The target is a PPOX class F420-dependent oxidoreductase from an Actinomycetota bacterium.

Target sequence: MKHIDEPGAVAAIENARCISLTTFKKDRTAVSTPIWFNILDGKIVVTTEAEAWKTKRIANNPQVQFATCSLRGKVTGPTFHATARVLPATELPRVMAAKKRRYFTARLIQLMPSKRDQVAIEITPVR

Starting design, a nanobody numbered sequentially from its first residue: QVQLVESGGGLVQPGRSLRLSCAASGYSIFGDSVAWYRQAPGKQRELVASINGFGVTTYADSVKGRFTISRDNGKNTVYLQMNSLKPEDTAVYYCNVDDGDYWGQGTQVTVSS

Backbone model:
Amino acid sequence: MKHIDEPGAVAAIENARCISLTTFKKDRTAVSTPIWFNILDGKIVVTTEAEAWKTKRIANNPQVQFATCSLRGKVTGPTFHATARVLPATELPRVMAAKKRRYFTARLIQLMPSKRDQVAIEITPVR
Amino acid sequence: QVQLVESGGGLVQPGRSLRLSCAASGYSIFGDSVAWYRQAPGKQRELVASINGFGVTTYADSVKGRFTISRDNGKNTVYLQMNSLKPEDTAVYYCNVDDGDYWGQGTQVTVSS
Repeated sequence: MKHIDEPGAVAAIENARCISLTTFKKDRTAVSTPIWFNILDGKIVVTTEAEAWKTKRIANNPQVQFATCSLRGKVTGPTFHATARVLPATELPRVMAAKKRRYFTARLIQLMPSKRDQVAIEITPVR
Repeated sequence: QVQLVESGGGLVQPGRSLRLSCAASGYSIFGDSVAWYRQAPGKQRELVASINGFGVTTYADSVKGRFTISRDNGKNTVYLQMNSLKPEDTAVYYCNVDDGDYWGQGTQVTVSS
């Protein structure tokens, strides 16, 4: 198990393409999904739909876990414990811009006719 | 309230095709993993196909080459195209989001002469 404050841990996360984000149901059942991410101001940020089930789980229980993963969702590194916070809507443009810069595929998502509201979620590793 | 509604099942002859739909309301399924399961009478529910938030798909060996899972971002819907149906595919088909978080009520597929 690696602590997030260990040398090189942040760099290893920065070099990964995606993370497996684990959120918890009210009965504490874990749900893990791969997701694009950025690091802004030393914190992990993701975007997803405001009405996504992971967003609702975080609103109910902000304790989360994450690990780097393959596109299939296979974990490729140690699991970190973290807290998640849904950011105010005023932060979304900054996070979306960072996502577009890092991931060319975000342009392809914008070509799809989705009208659903997005939110940004800040993930802060514990300790 | 969150609802998952499966549709598109029915009675068909072997070798024919059906397209199942799983429509969600109350929550978005984008970015989540969605899977189709099936359960025949007296058997355990088994995974048939899944698609994750990046669009990566997996299939049970028994359906590879015959079934195709897909998602439609604009309709909050996941599909299962079932070709070359066999009597062994007879089951109630369920969709599921995020590996057990929400289940639909199922749609019956019966493949019989």

Everything here, structures and outcomes alike, was computed rather than measured: the verdicts are predictions of binding, taken from a model's own scoring of the interface.

Step 1 paired two swaps, D32L in CDR1 and N52R in CDR2, and the pair was predicted to be strongly deleterious, so the starting design remained the current lead. In that lead, the binder's D32 formed a salt bridge with the target's K54, and the side chain of N52 hydrogen-bonded to the backbone of the target's L71. With both replaced, the model no longer settled on a confident pose. Leucine has no charge to offer a lysine, which probably contributed, though the two swaps cannot be separated.

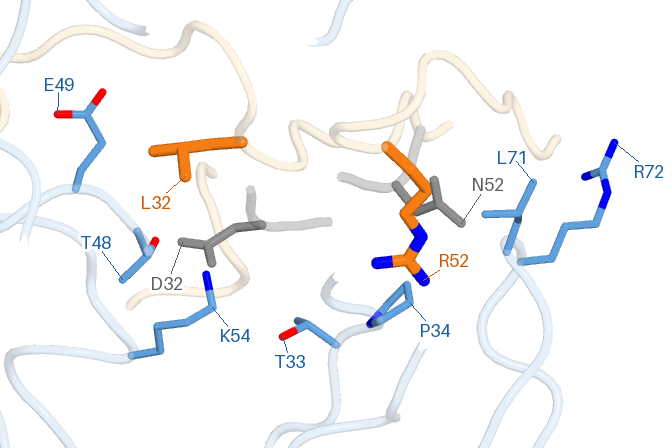
Close-up of D32L and N52R, with the old side chains in gray, the new ones in orange and target residues including K54, L71 and R72 in blue. Each close-up shows one of several predicted models, with close polar atoms joined by dashes; a bond that most other predictions lack is treated as absent in the text.

Step 2 took the same lead and made S28N in CDR1 together with F54A in CDR2. The modelled interaction became far weaker, and both swaps were dropped. S28 had hydrogen-bonded to the target's E49 and shared a backbone-to-backbone hydrogen bond with its E51. F54 had sat among the target's C18, P34, I35, W36 and L71, a largely hydrophobic set of neighbors. The new pose was too uncertain to read contacts from. Alanine is much smaller than phenylalanine, so lost hydrophobic contact is a likely part of the cause.

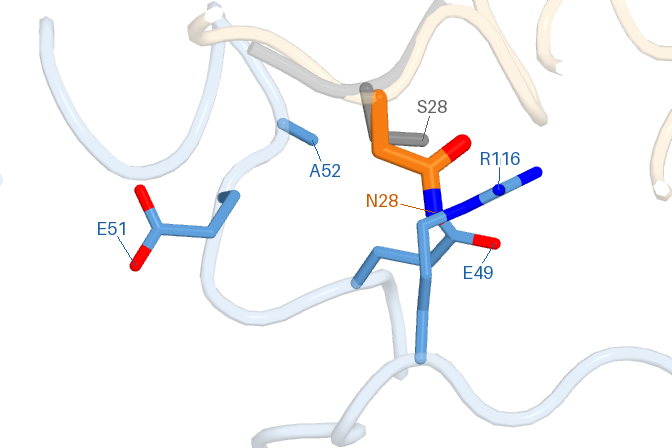
Close-up of S28N, laid onto the earlier design's pose, with the target's E49, E51, A52 and R116.

Step 3 returned to positions 32 and 52 with D32Y and N52H. This combination, too, scored far below the current lead, which stayed unchanged. The contacts at stake were those of step 1: D32's salt bridge with the target's K54, and N52's hydrogen bond to the backbone of L71. Again no trustworthy pose emerged. Tyrosine is polar but uncharged at neutral pH, so it could not replace the salt bridge; whether the histidine did harm as well is unknown.

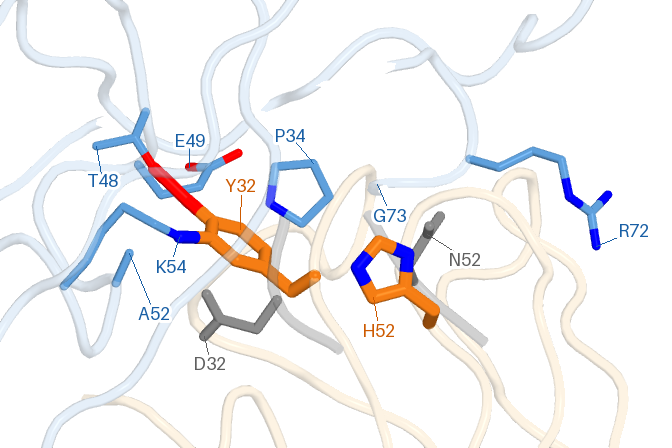
Close-up of D32Y and N52H, with target residues including E49, K54 and R72.

Step 4 swapped Y27F in CDR1 and V97D in CDR3, and was predicted to be beneficial. Both swaps were carried forward, making a new current lead. Y27 had packed on the target's W53 and K56; F27 kept W53 and gave up K56. V97 had packed on W53, whereas D97 only grazed it. Nearby, the binder's D99 gained contacts with the target's V31 and W53, while D98 lost its salt bridge with R57. Phenylalanine is less polar than tyrosine and may suit the tryptophan, but the gain belongs to the pair.

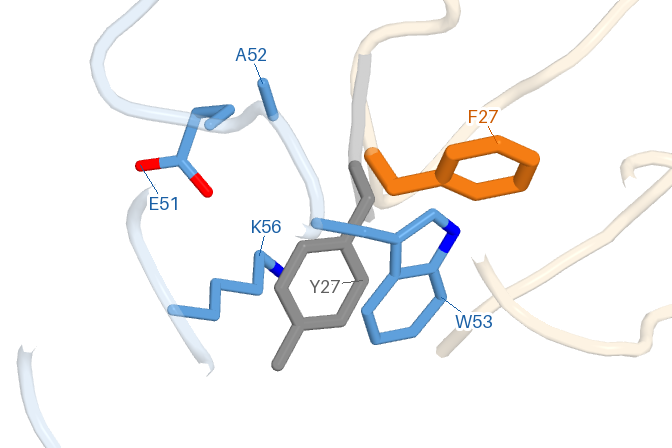
Close-up of Y27F, with the target's E51, A52, W53 and K56.

Step 5 tested G31Q in CDR1 alongside D101K in CDR3. The two together were expected to reduce affinity greatly, and neither was kept. G31 had only brushed the target's T33 and K54. Q31 actually reached more, packing on E49 and A52, with a backbone hydrogen bond to K54. At the other site, D101 had formed a salt bridge with the target's K25, and K101 held no steady contact. Two lysines repel each other, which plausibly outweighed the new contacts at position 31.

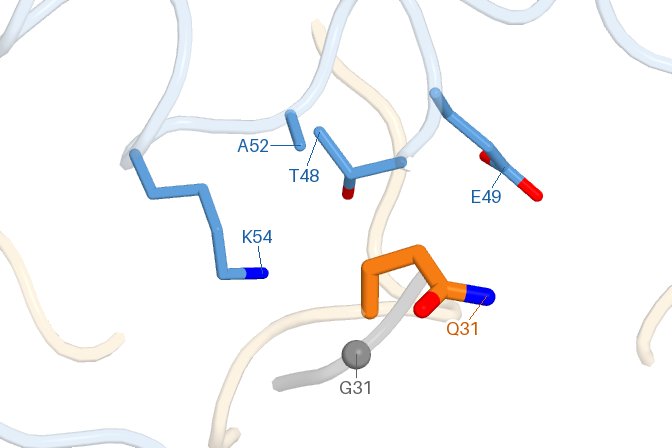
Close-up of G31Q, with the target's T48, E49, A52 and K54.

Step 6 changed two neighboring CDR1 positions, G26R and S28G, and the result scored far below the current lead, which stood. The backbone of G26 had hydrogen-bonded to the target's K56; R26 merely skirted R116. S28 lost its hydrogen bonds to E49 and E51, leaving G28 with only glancing contacts. The whole pose shifted, and the binder's F27 and F30 came away from W53, T48 and E49. Glycine has no side chain to hydrogen-bond with, and an arginine near the target's R116 would be repelled; either could have contributed.

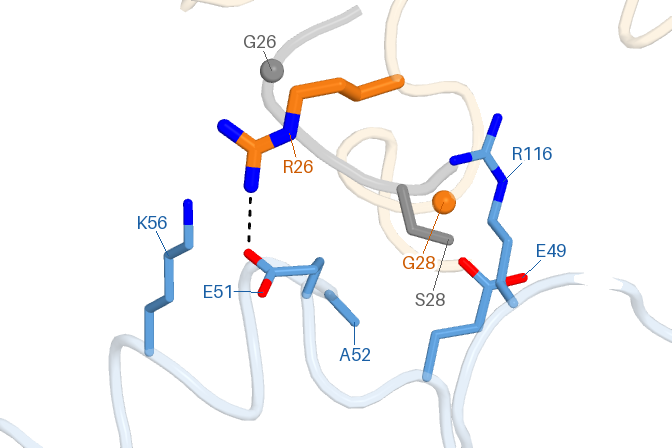
Close-up of G26R and S28G, with the target's E49, E51, A52, K56 and R116.

Step 7 joined F27L in CDR1 to G100W in CDR3. Computed binding fell sharply, and the current lead was retained. F27 had packed on the target's W53, while G100 had been only near K25 and W53. No confident pose came back, so the fate of these contacts is unknown. Leucine is hydrophobic but not aromatic, which may make it a poorer partner for tryptophan; equally, the bulky W100 may have been the problem.

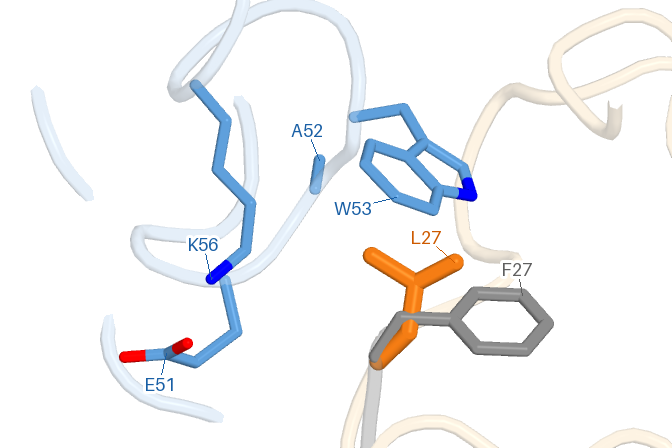
Close-up of F27L, with the target's E51, A52, W53 and K56.

Step 8 combined V56D in CDR2 with D101Y in CDR3, and was predicted to be strongly deleterious. Both were discarded. V56 had packed on the target's L71 and R72, and D101 had been paired by charge with K25. The model gave no reliable picture of the replacements. Aspartate is a poor match for a leucine, and tyrosine lacks the negative charge that had faced the lysine, so a loss at either site is plausible.

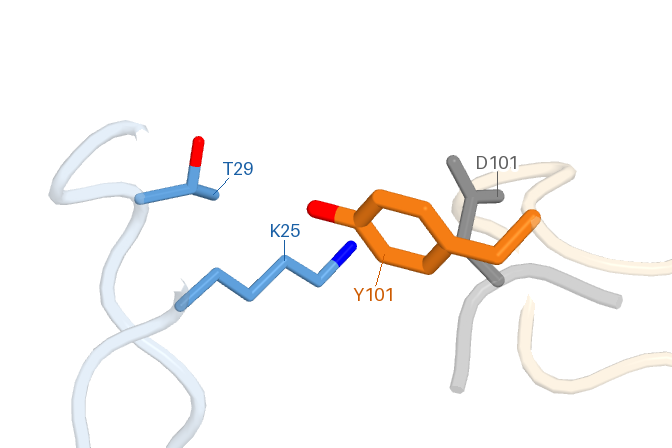
Close-up of D101Y, laid onto the earlier design's pose, with the target's K25 and T29.

Step 9 put tyrosine back at position 27 with F27Y and added D99G in CDR3. The modelled interaction got weaker, though less drastically than in step 8, and the current lead stayed. Y27 still packed on the target's W53. The greater change was at D99, which had packed on V31 and W53 and made both a salt bridge and a backbone hydrogen bond to R57; G99 only grazed K25. Losing a negative charge beside an arginine is a reasonable explanation.

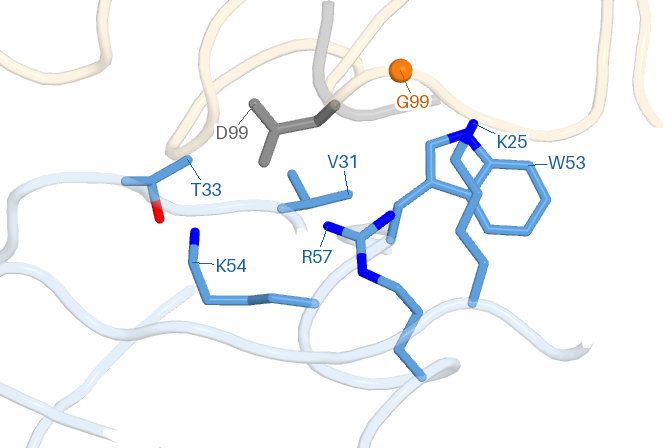
Close-up of D99G, with target residues including K25, V31, W53 and R57.

Step 10 swapped F54E in CDR2 and D99V in CDR3, a pair expected to reduce affinity severely; the current lead did not change. F54 had filled the site lined by the target's C18, P34, I35, W36 and L71, and D99 had held its salt bridge with R57. Neither replacement could be placed with confidence. A charged glutamate is ill suited to such hydrophobic company, and valine cannot pair with arginine.

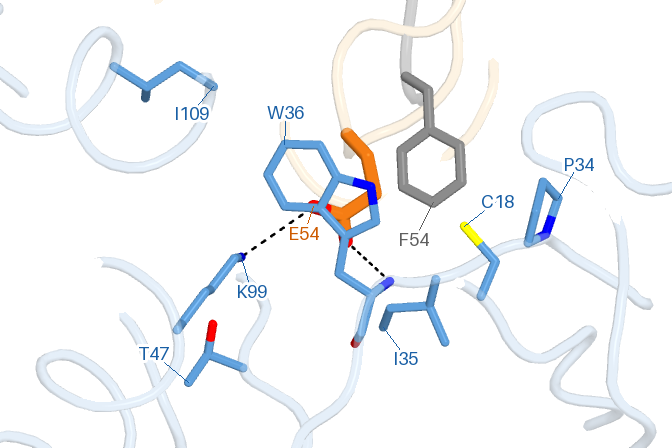
Close-up of F54E, with target residues including C18, P34, I35 and W36.

Step 11 enlarged two CDR2 side chains, with N52Y and V56W. The outcome was again far below the current lead, and neither swap was retained. N52 had hydrogen-bonded to the backbone of the target's L71, and V56 had packed on L71 and R72. No dependable pose was found. Both newcomers are much larger than what they replaced, so crowding is a fair guess, but the contacts cannot confirm it.

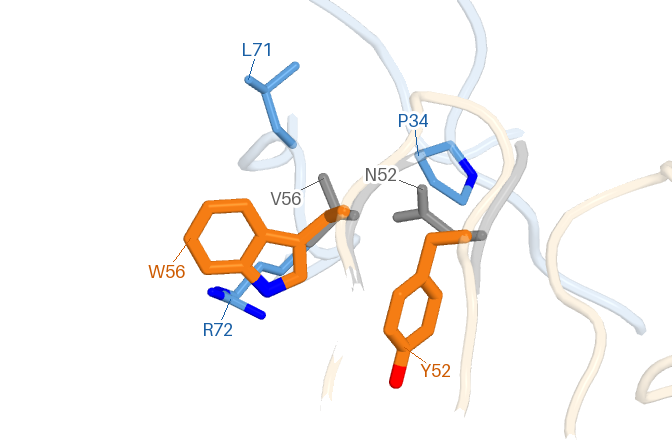
Close-up of N52Y and V56W, laid onto the earlier design's pose, with the target's P34, L71 and R72.

Step 12 brought F27W together with D32L, both in CDR1, and computed binding dropped steeply. The current lead held. F27 had packed on the target's W53, and D32 had kept its salt bridge with K54. The resulting pose was too uncertain to interpret. Tryptophan is aromatic like phenylalanine, so the failure need not lie there; D32L removed a charge facing a lysine, as it had in step 1.

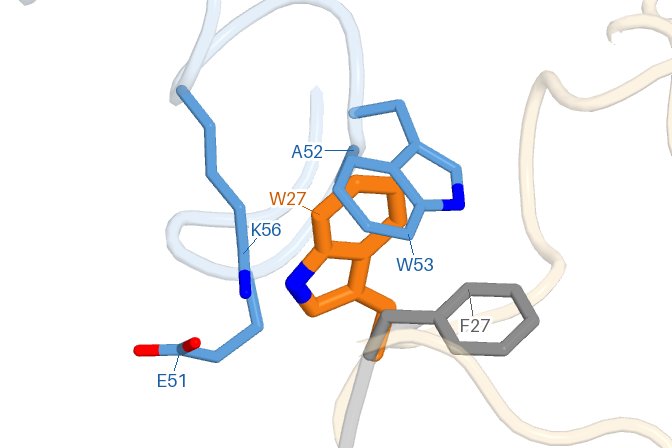
Close-up of F27W, laid onto the earlier design's pose, with the target's E51, A52, W53 and K56.

Step 13 made T57I in CDR2 and Y102W in CDR3. The pair was predicted to be deleterious, by a clear but not extreme margin, and was set aside. Position 57 just touched the target's R72 before and after. Y102 had packed on W53, but W102 held no steady contact. Elsewhere, F30 lost T48 and E49, and D101 came close to the target's D27, a like charge. The larger tryptophan may have fitted poorly, but the contacts do not settle the cause.

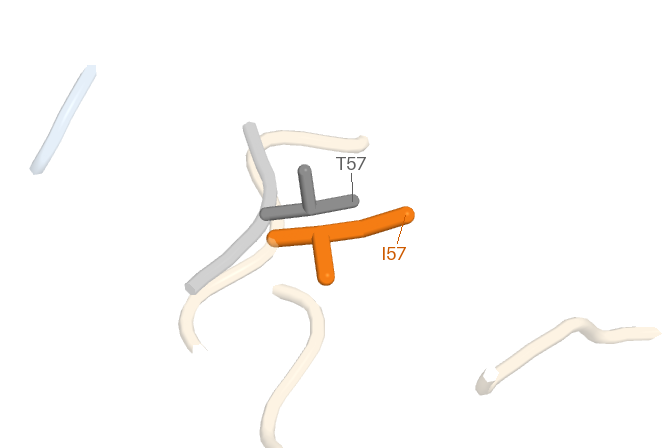
Close-up of T57I, where no target residue lies close enough to be drawn.

Step 14 tried F27Y with D101E, and scored far below the current lead, which was kept. Y27 still packed on the target's W53. E101, though it kept the negative charge, only skimmed K25, where D101 had formed a salt bridge. F30 also lost its contact with T48. Glutamate is one carbon longer than aspartate, which may have disturbed the pairing here, though the size of the drop is not fully explained.

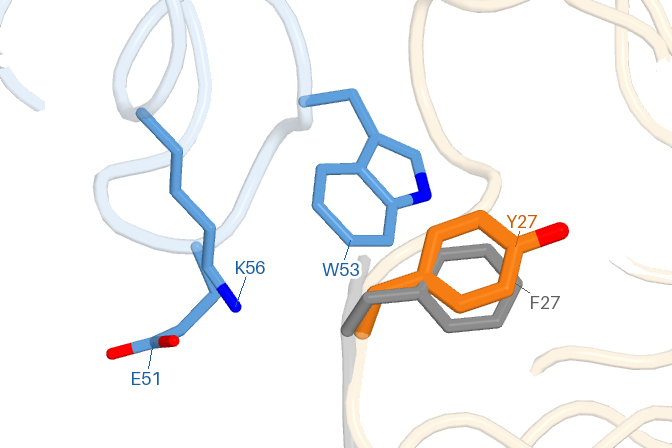
Close-up of F27Y, with the target's E51, W53 and K56.

Step 15 introduced F30Y in CDR1 and returned position 97 to valine with D97V. The modelled interaction got stronger, and both swaps entered a new current lead. Y30 kept the packing of F30 on the target's T48 and E49 but lost Q110. V97, like D97, lay only lightly against W53. The wider change was in CDR3, where D98 took over the salt bridge with R57 from D99 and packed on W53. Tyrosine's polarity may suit T48 and E49, but the two swaps were not separated.

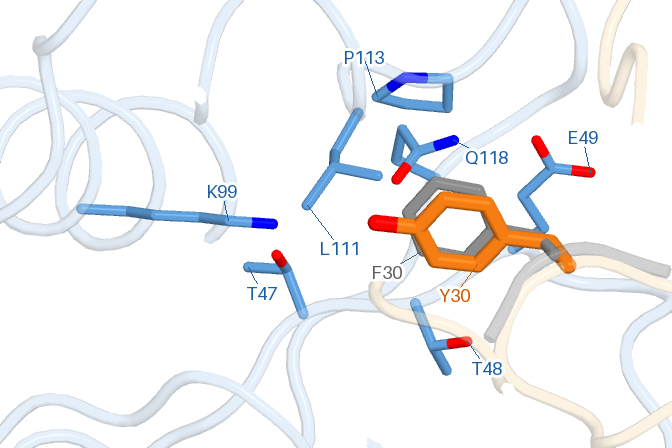
Close-up of F30Y, with target residues including T48, E49 and K99.

Step 16 applied D32H and F54L to this lead, and the prediction was strongly unfavorable, so the lead stood. D32 now packed on the target's W53, while F54 still occupied its site among C18, P34, I35, W36 and L71. No confident pose followed. Leucine is hydrophobic but smaller than phenylalanine and not aromatic, so it may have filled the site less well; the histidine's share is unclear.

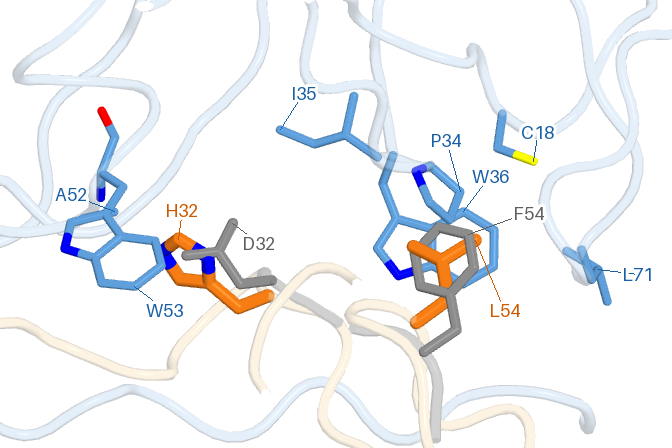
Close-up of D32H and F54L, with target residues including C18, I35, W36, W53 and L71.

Step 17 placed two tryptophans in CDR3, D98W and Y102W, and was expected to reduce affinity, by a plain margin. Neither was carried forward. D98 had formed salt bridges with the target's K25 and R57 and packed on W53; W98 barely met K25. W102 packed on W53 just as Y102 had. The likelier cost was therefore the negative charge lost at position 98.

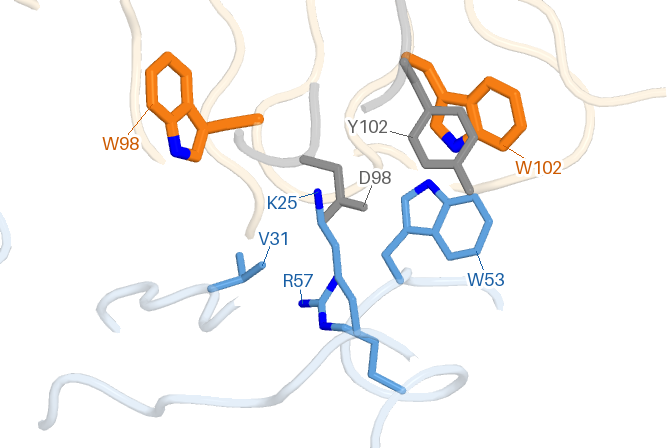
Close-up of D98W and Y102W, with the target's K25, V31, W53 and R57.

Step 18 set V56G beside D101E. Together they were predicted to be strongly deleterious, and the current lead remained. V56 had packed on the target's L71 and R72, and D101 had packed on and paired with K25; both replacements lost steady contact. D32 gained a salt bridge with R57, which did not rescue the design. Glycine has no side chain to cover a leucine, a probable part of the loss.

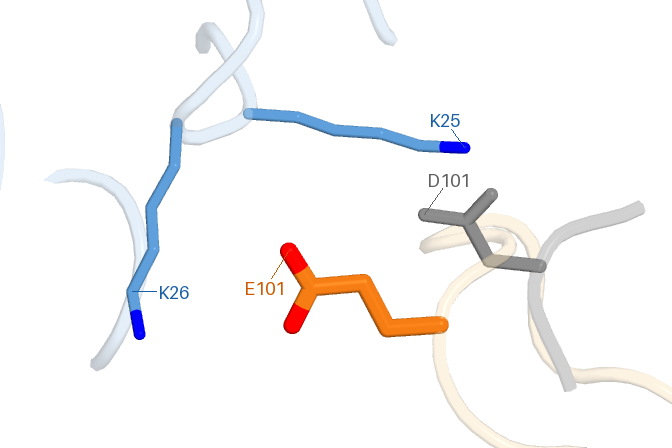
Close-up of D101E, with the target's K25 and K26.

Step 19 paired D32S with D101E, and the combination was predicted to be beneficial, so both swaps were kept. D32 had packed on the target's W53; S32 only grazed W53 and K54. E101 packed on K25 and W53 and formed a salt bridge with R57, where D101 had paired with K25. Glutamate's extra length may have helped it reach the arginine, but the credit is shared with D32S.

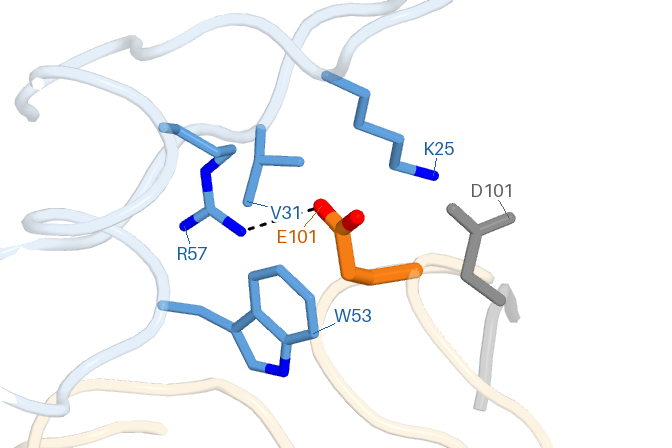
Close-up of D101E, with the target's K25, V31, W53 and R57.

That last lead was the best design overall, predicted to be far better than the start, from which it differs by Y27F, F30Y, D32S and D101E.

Final design: QVQLVESGGGLVQPGRSLRLSCAASGFSIYGSSVAWYRQAPGKQRELVASINGFGVTTYADSVKGRFTISRDNGKNTVYLQMNSLKPEDTAVYYCNVDDGEYWGQGTQVTVSS

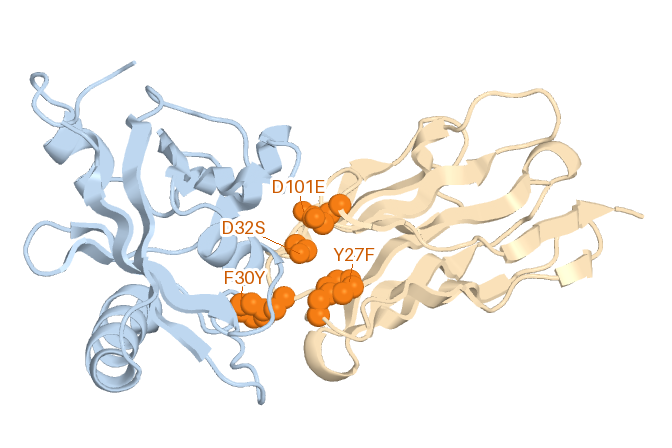
The whole final complex, with the target in pale blue, the binder in pale orange and the side chains that differ from the start as orange spheres.

The predictions favor a binder that matches three kinds of surface on this target. The first is hydrophobic. F54 sits among C18, P34, I35, W36 and L71, and alanine, glutamate and leucine there all appeared in failed pairs, so a large aromatic side chain looks safest. V56 covers L71 and R72; aspartate, tryptophan and glycine all fared badly in combination, which favors a mid-sized hydrophobic. F27 packs on W53, and phenylalanine was in every improved lead, though its advantage over tyrosine was never isolated.

The second is positively charged: K25 and R57 favor acidic side chains in CDR3. D98 and E101 both pair with R57 in the final model, and the backbone of D99 hydrogen-bonds to K25. Lysine or tyrosine at 101 accompanied large losses. Glutamate there failed twice and succeeded once, so its value seems to depend on its surroundings.

The third calls for hydrogen bonding. S28 meets E49 and E51, and N52 reaches the backbone of L71; every replacement tried at either position came in a losing pair. Y30 rests on T48 and E49.

Position 32 is less certain: leucine, tyrosine and histidine all appeared in failures, while serine was part of the final gain. What to avoid, on this evidence, is shrinking or charging the side chain at 54, putting positive charge near K25, and stripping acids from CDR3.